# A Small Binder Against an SCP-2 Family Protein, One Replacement at a Time

Let's start with the two molecules. The target is an SCP-2 sterol transfer family protein from Nevskiales, and this sequence may be one domain of it. Proteins of this family are known for binding lipids.

Target sequence: MNALEFLKKMPDAFMPESAENVSCVLQFNISTPAYVTIENGTCVVTEGVSDNPTLTLNVKDDDMIQLMRGKLNGVSALLTGKLRVKGDVAFAKRMNGYFDVTKLQSES

The binder is a 75-residue minibinder, and this is where it begins.

Starting binder sequence: PLSPEEKLKLFKQAAQLAGLSFEDAQKAFGRMSEEKRREFLEVLDSAEPGSSFAGQVNQAAVVSELAERLRRAAQ

Computed backbone of the complex, before any changes:
């Protein structure tokens, strides 16, 4: 499964009741850039670059796949230059509450 | 929440990302105003334990923000 395919499954893990009144954009700058929009209990993936992302991840496709599979530590990736993160830290904390984490890690 | 040992590790990682020795990062933190030190610690305390992708993104975002704050204070 490639990185874009992983992103397109994020809405399947989304918990609408946890994100009522939430409006944010998570930008993934992988080889085919895409962003995840959460707005009023919905979660949509759009290919491209958002004009106003809440949080931006810069990472290569293979490294993103390893992060999502739990085989690459996020801070380690940051320190080795594999990952850059920019944006609202408070959003990054809340993101755990919007998604069923078991569905995000269940890919083989 | 993270243990004090885990928070110290994140601080050291932020120092590394900022290009500072641990000693210089401690000096930079000490140069901050009381308000800026509180804000720094609030960011550090927002780090969550967890192995999920979202938890890994959270910790990376925390370390990145702390490093920026250390760079500014070390100026």
């Amino acid at each position: 499964m490639n990185a874009l395919e992983f992103l397109k499954k994020m809405p399947d893990a989304f918990m609408p009741e946890s994100a009522e009144n939430v409006s944010c954009v998570l930008q993934f700058n992988i080889s085919t850039p895409a962003y995840v929009t959460i707005e009023n209990g919905t979660c949509v993936v759009t290919e491209g670059v958002s004009d106003n992302p809440t949080l931006t991840l810069n990472v290569k496709d293979d490294d993103m796949i390893q992060l999502m599979r739990g085989k690459l530590n996020g801070v380690s990736a940051l320190l080795t230059g594999k990952l850059r993160v920019k944006g609202d830290v408070a959003f990054a904390k809340r993101m755990n509450g919007y998604f069923d984490v078991t569905k995000l890690q269940s890919e083989s | 929440p993270l243990s004090p040992e885990e928070k110290l590790k994140l601080f050291k990682q932020a120092a590394q990302l900022a290009g500072l020795s641990f000693e210089d990062a401690q000096k930079a933190f000490g140069r901050m105003s009381e308000e800026k030190r509180r804000e720094f610690l609030e960011v550090l305390d927002s780090a969550e334990p967890g192995s999920s992708f979202a938890g890994q993104v959270n910790q990376a975002a925390v370390v990145s923000e702390l490093a920026e704050r250390l760079r500014r204070a070390a100026q």

Everything here, structures and outcomes alike, is computed: each change in binding is read from how a structure prediction model rates the interface of that variant, and nothing has been measured.

## The site

The target offers a largely nonpolar surface. Its helices contribute L67, M68, V75, L78, L79, V89, A92 and M95, with K93 and N96 as polar points among them. Strand residues F28, L55, L57 and V85 add more nonpolar surface, and loop residues such as G70, L72 and N73 sit at the edge.

The binder meets this with two helices and a loop. On helix 1, Q13, Q16 and L17 lie against the target's V75, L78 and L79. In the loop before helix 4, E48 and S52 reach the target's K93 and N96. Helix 4 does most of the work: F53 rests on F28, L67 and M68, Q56 hydrogen-bonds with N73 and the backbone of G74, and A60 and V63 sit against L78.

At each trial, pause after the replacement is named and guess the result.

## Position 60, with helix 1 and the loop

Trial 1 is Q16V + A60L. In the starting binder, Q16 touches the target's L79, and A60, in the middle of helix 4, touches L78. Once the Q16V + A60L variant is adopted, the binder is predicted to bind the target far more loosely. The model no longer places the complex with confidence, so there are no new contacts to read. Extra bulk at position 60 may be hard to fit, but the pair cannot tell us which replacement does the harm. The start remains the running best.

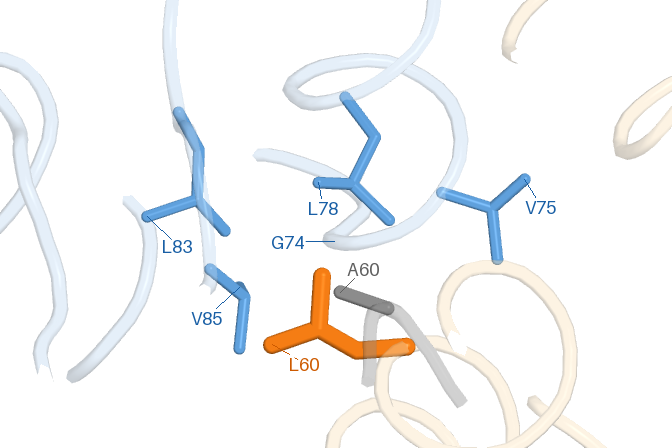
Close-up of A60L, with the old side chain in gray, the new one in orange and the target's G74, V75, L78, L83 and V85 in blue. Here and below, any dashes link polar atoms that lie close in one sampled model; some don't hold up in repeat predictions, and the text doesn't count them.

Trial 2 is S51T + A60F. S51, in the loop, makes only marginal contact with the target's Q105, while A60 again sits on L78. With S51T + A60F in place, the target is engaged much worse than by the running best, according to the model. Once more the predicted complex is too uncertain to yield contacts. The large aromatic ring at position 60 is a plausible culprit, though S51T travels with it. The start stays in place.

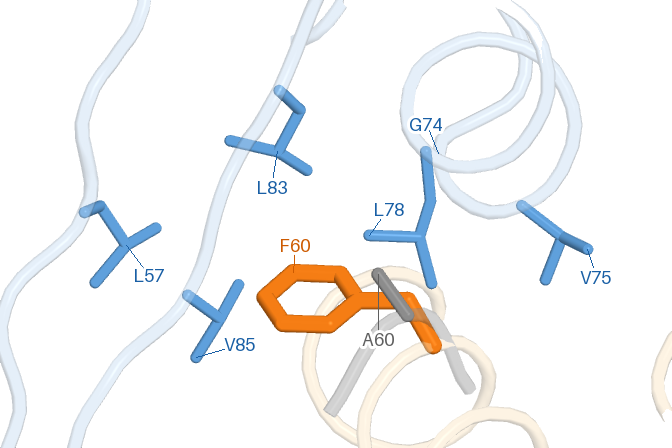
Close-up of A60F beside the target's L57, G74, V75, L78, L83 and V85.

## Position 58 and the loop before helix 4

Trial 3 is N58L. N58, on helix 4, lies against the target's A92 and K93. We evaluate N58L, and this binder is predicted to bind more strongly than the running best. L58 touches the same two residues, while the binder's E48 loses its contact with K93. Leucine's nonpolar side chain probably suits A92, and the carbon chain of K93, better than a polar amide does. N58L is carried forward.

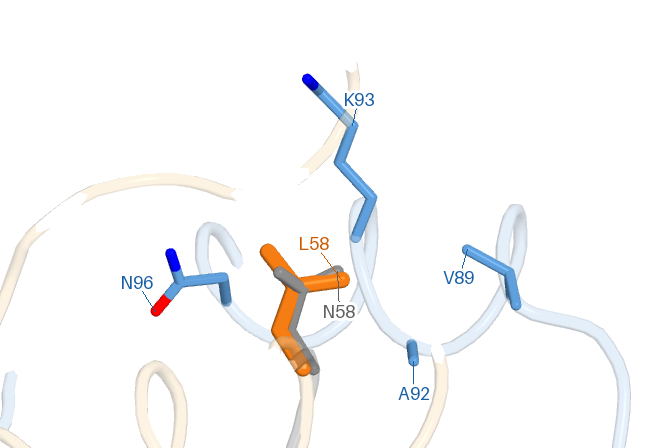
Close-up of N58L beside the target's V89, A92, K93 and N96.

Trial 4 is S52G. In the running best, S52 in the loop touches the target's V101. The predicted binding outcome for S52G, with the running best as the point of comparison, is a wash. G52 gives up V101 and only grazes Q105, while the binder's A54 picks up M95. The small serine side chain probably contributes little here. The running best keeps S52.

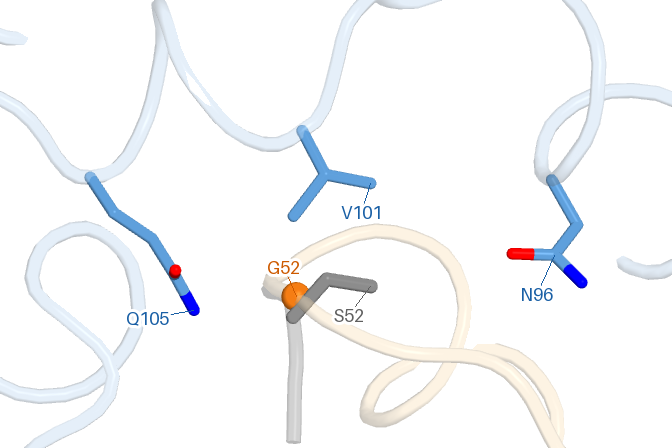
Close-up of S52G beside the target's N96, V101 and Q105.

## Helix 1 and the later turns of helix 4

Trial 5 is Q13L. Q13, on helix 1, lies against the target's V75 and L79, two nonpolar residues. Q13L, applied to this binder, yields a looser predicted binder of the target. L13 touches the same V75 and L79, so the contacts don't explain the loss. Q13 stays.

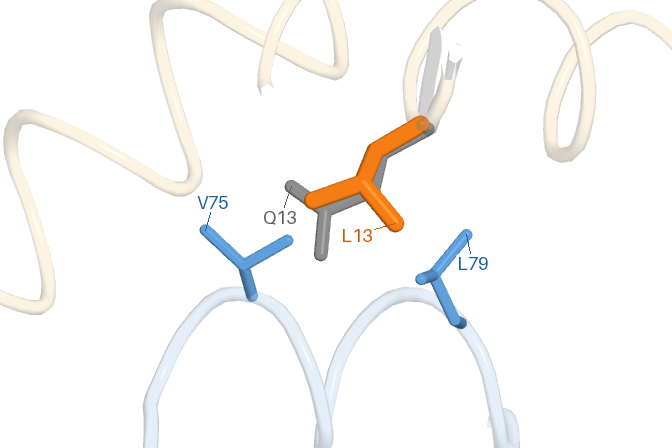
Close-up of Q13L beside the target's V75 and L79.

Trial 6 is Q59Y + E65K, both on helix 4. Q59 only brushes the target's V75, and E65 rests on V89. Once the Q59Y + E65K variant is adopted, the model has the binder holding the target far more loosely. Y59 now makes a fuller contact with V75, and K65 still touches V89. One replacement adds an aromatic ring and the other reverses a charge, but the contacts don't say which matters. Neither is kept.

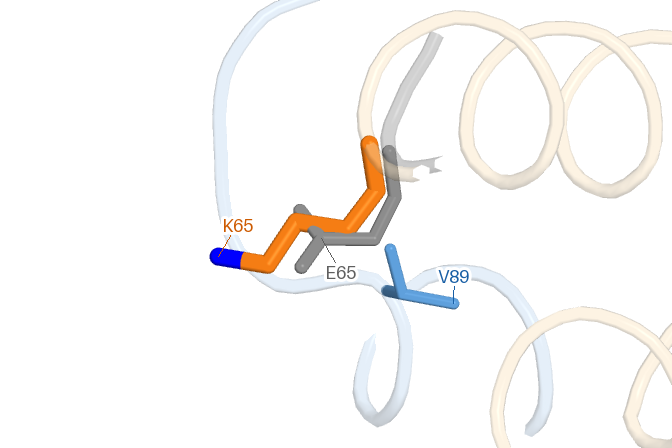
Close-up of E65K beside the target's V89.

## The start of helix 4 and the loop beside it

Trial 7 is A54F + G55A. A54, near the start of helix 4, touches the target's N96, and its neighbour G55 makes slight contact with the same residue. With A54F + G55A in place, the target is predicted to be engaged better than by the running best. F54 now reaches M10, M95, N96, F99 and L104, while A55 still only skims N96. Elsewhere, the binder's A60 regains L78. A large aromatic side chain among mostly nonpolar residues is a likely source of the gain, though G55A may share in it. Both are carried forward.

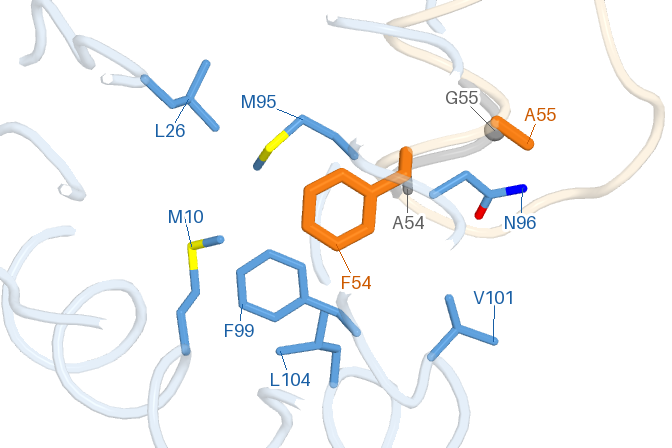
Close-up of A54F + G55A beside the target's M10, L26, M95, N96, F99, V101 and L104.

Trial 8 is S52T, back in the loop, where S52 touches the target's V101. We evaluate S52T, and this binder is predicted to bind as strongly as the running best. T52 keeps the V101 contact. Serine and threonine are both small and carry a hydroxyl, so the similarity is unsurprising. S52 remains.

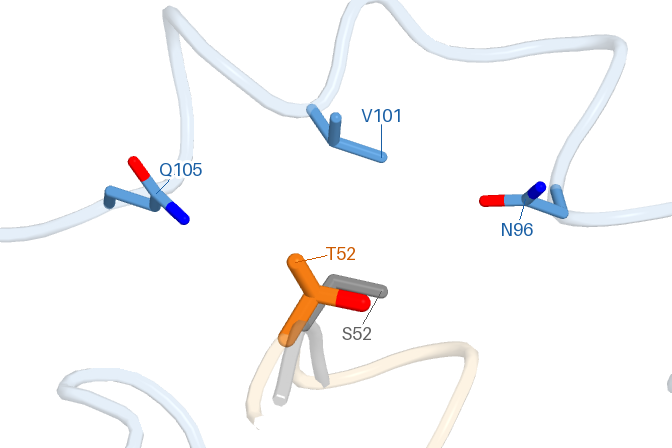
Close-up of S52T beside the target's N96, V101 and Q105.

## Helix 1 and the middle of helix 4

Trial 9 is Q16R. Q16, on helix 1, touches the target's L79. The predicted binding outcome for Q16R, with the running best as the point of comparison, is a wash. R16 also rests on L79 and finds no new partner, so the added positive charge seems to go unused. Q16 stays.

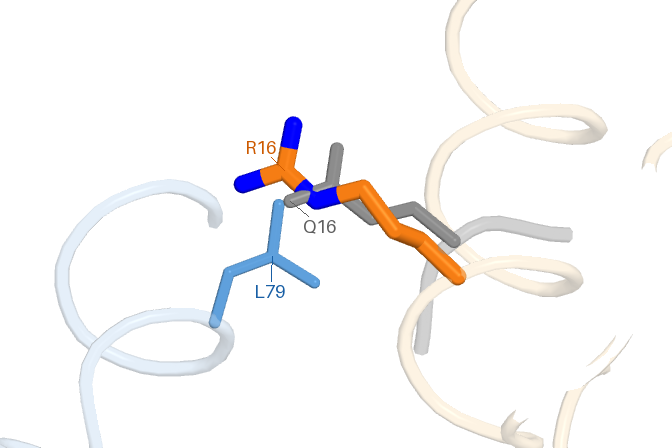
Close-up of Q16R beside the target's L79.

Trial 10 is A60V, this time with no companion. A60 touches only the target's L78. A60V, applied to this binder, yields a tighter predicted binder of the target. V60 reaches G74, V75, L78 and V85. Around it, the binder's V57 trades L57 for V85, F53 loses M64 and F54 loses M10. The modest extra nonpolar bulk probably fills space that alanine leaves empty. A60V is carried forward.

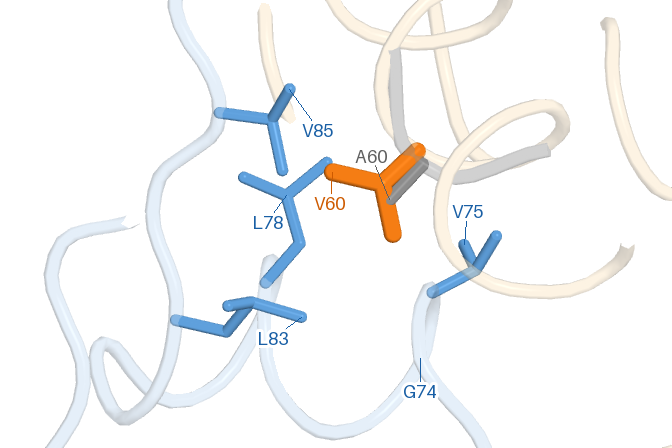
Close-up of A60V beside the target's G74, V75, L78, L83 and V85.

## Along helix 4, and back to helix 1

Trial 11 is L58H. L58 lies on the target's A92 and K93. Once the L58H variant is adopted, the binder is predicted to bind the target more loosely. H58 touches the same pair. E48 regains K93 and S52 gains a hydrogen bond to N96, yet these don't make up the difference. Histidine's more polar ring is probably a poorer match for this spot. L58 stays.

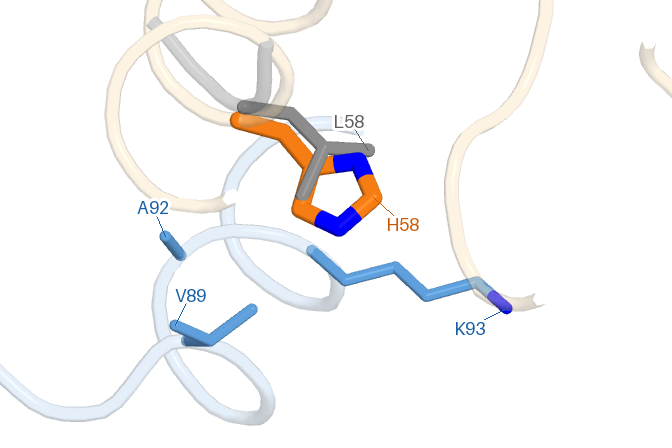
Close-up of L58H beside the target's V89, A92 and K93.

Trial 12 is Q56L. Q56 touches the target's L67, and its side chain hydrogen-bonds to the backbone of G74. With Q56L in place, the target is engaged much worse than by the running best, again by prediction. L56 still touches L67 and now rests on G74, but leucine cannot make that side-chain hydrogen bond. Its loss is the likely reason. Q56 stays.

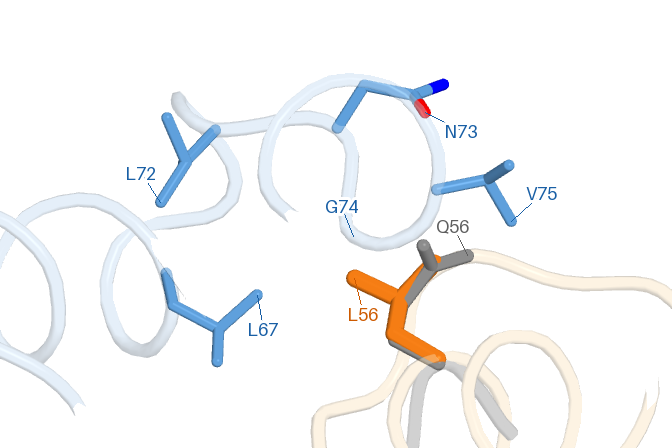
Close-up of Q56L beside the target's L67, L72, N73, G74 and V75.

Trial 13 is L10Y. L10, on helix 1, makes slight contact with the target's V75. We evaluate L10Y, and this binder is predicted to bind more weakly than the running best. Y10 still only grazes V75, while F54, Q56 and V60 each pick up a contact elsewhere. The contacts leave this loss unexplained. L10 stays.

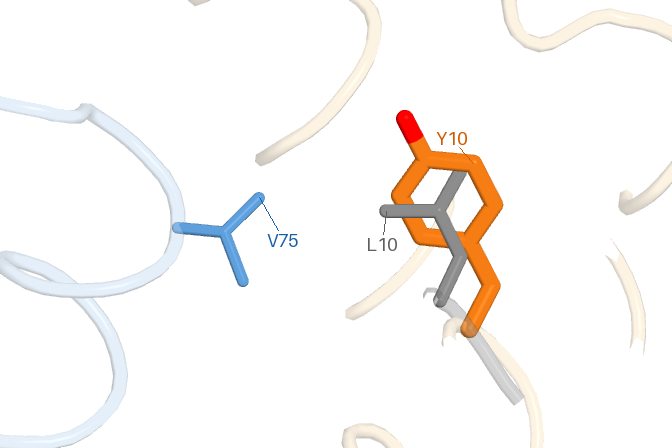
Close-up of L10Y beside the target's V75.

Trial 14 is V62F. V62, on helix 4, barely meets the target's V89. The predicted binding outcome for V62F, with the running best as the point of comparison, is a large loss. F62 makes fuller contact with V89 and K93, but the binder's F54 gives up N96 and V101. The bulkier ring may disturb the fit nearby. V62 stays.

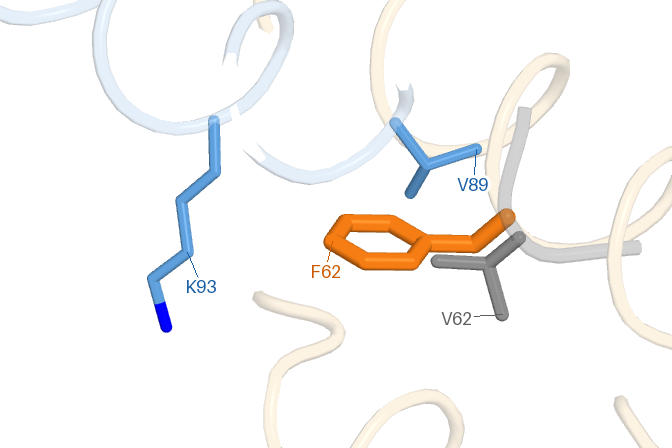
Close-up of V62F beside the target's V89 and K93.

Trial 15 is Q56R. Q56 still touches the target's L67 and hydrogen-bonds to the backbone of G74. Q56R, applied to this binder, yields a far looser predicted binder of the target. R56 keeps L67, adds G70, and hydrogen-bonds to the backbone of G70 and L72, but no longer to G74. As with leucine, the lost G74 bond is a plausible reason, and new hydrogen bonds don't compensate. Q56 stays.

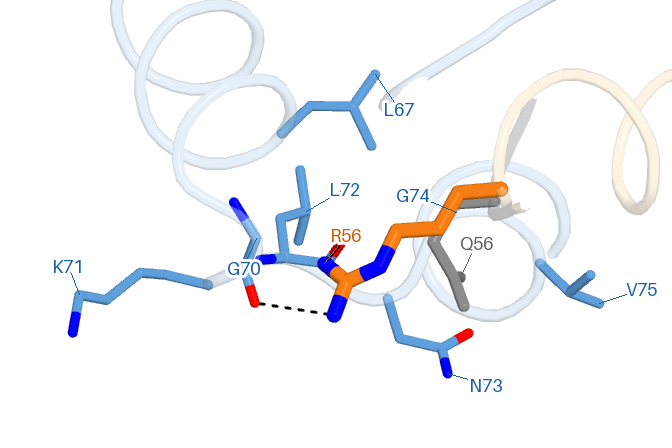
Close-up of Q56R beside the target's L67, G70, K71, L72, N73, G74 and V75.

Trial 16 is L58V. L58 rests on the target's A92 and K93. Once the L58V variant is adopted, the binder is expected to bind the target more loosely. V58 touches both residues, and E48 regains K93, but F54 loses V101. Valine is nonpolar too, so its smaller size is the likelier weakness. L58 stays.

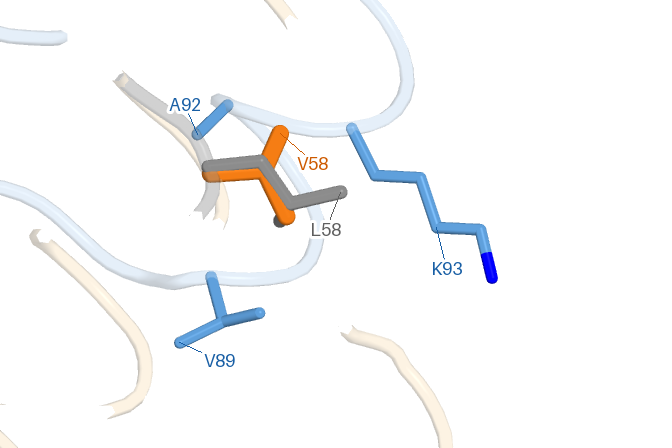
Close-up of L58V beside the target's V89, A92 and K93.

Trial 17 is L17Y + F53L. L17, on helix 1, touches the target's L78 and L79; F53, on helix 4, touches F28, L57, L67 and M68. With L17Y + F53L in place, the target is predicted to be engaged as well as by the running best. Y17 keeps its contacts and adds packing and a hydrogen bond with R84. L53 loses F28 and L57 but gains M64. Gains and losses may cancel, though the pair hides each one's share. Neither is carried forward.

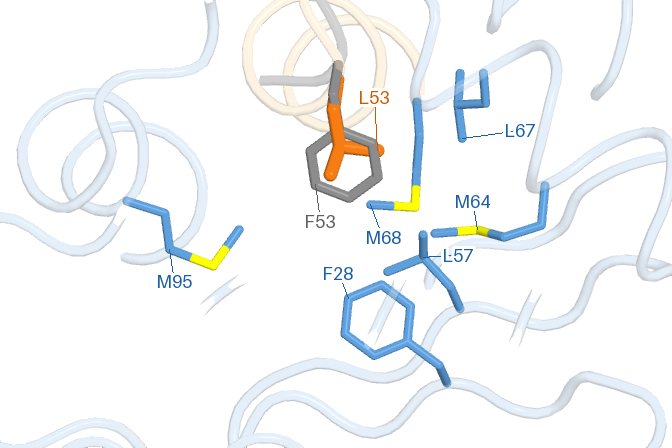
Close-up of F53L beside the target's F28, L57, M64, L67, M68 and M95.

## The overall best

The running best after trial 10 is the overall best. It is the start with A54F, G55A, N58L and A60V, and its predicted binding is far better than the start's.

Final binder sequence: PLSPEEKLKLFKQAAQLAGLSFEDAQKAFGRMSEEKRREFLEVLDSAEPGSSFFAQVLQVAVVSELAERLRRAAQ

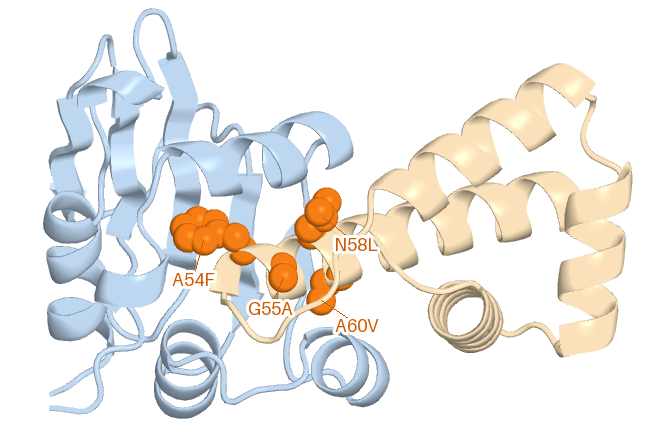
The whole final complex, with the target in pale blue, the binder in pale orange and the side chains that differ from the start as orange spheres.

## What this target wants from a binder

The predictions favor a helix 4 that is nonpolar where it meets the target's nonpolar surface, with one well-placed polar side chain. Position 58 favors leucine: asparagine, histidine and valine all fare worse. Position 60 favors valine over alanine; leucine and phenylalanine are best avoided, though each was tried only alongside another replacement. Position 54 appears to favor phenylalanine, with G55A possibly sharing the credit.

Position 56 favors glutamine, whose side chain bonds to the backbone of the target's G74. Both leucine and arginine lose that bond and fare far worse. Position 62 favors valine over phenylalanine, even though the ring gains contacts.

On helix 1, the predictions favor keeping Q13 and L10, for reasons the contacts don't show. Position 16 accepts arginine, and loop position 52 accepts glycine or threonine. Changing 17 and 53 together is neutral, and changing 59 and 65 together is costly, but neither pair can be split.

The broader lesson is that more contacts don't guarantee better predicted binding: what counts is the size and polarity of the side chain at each spot.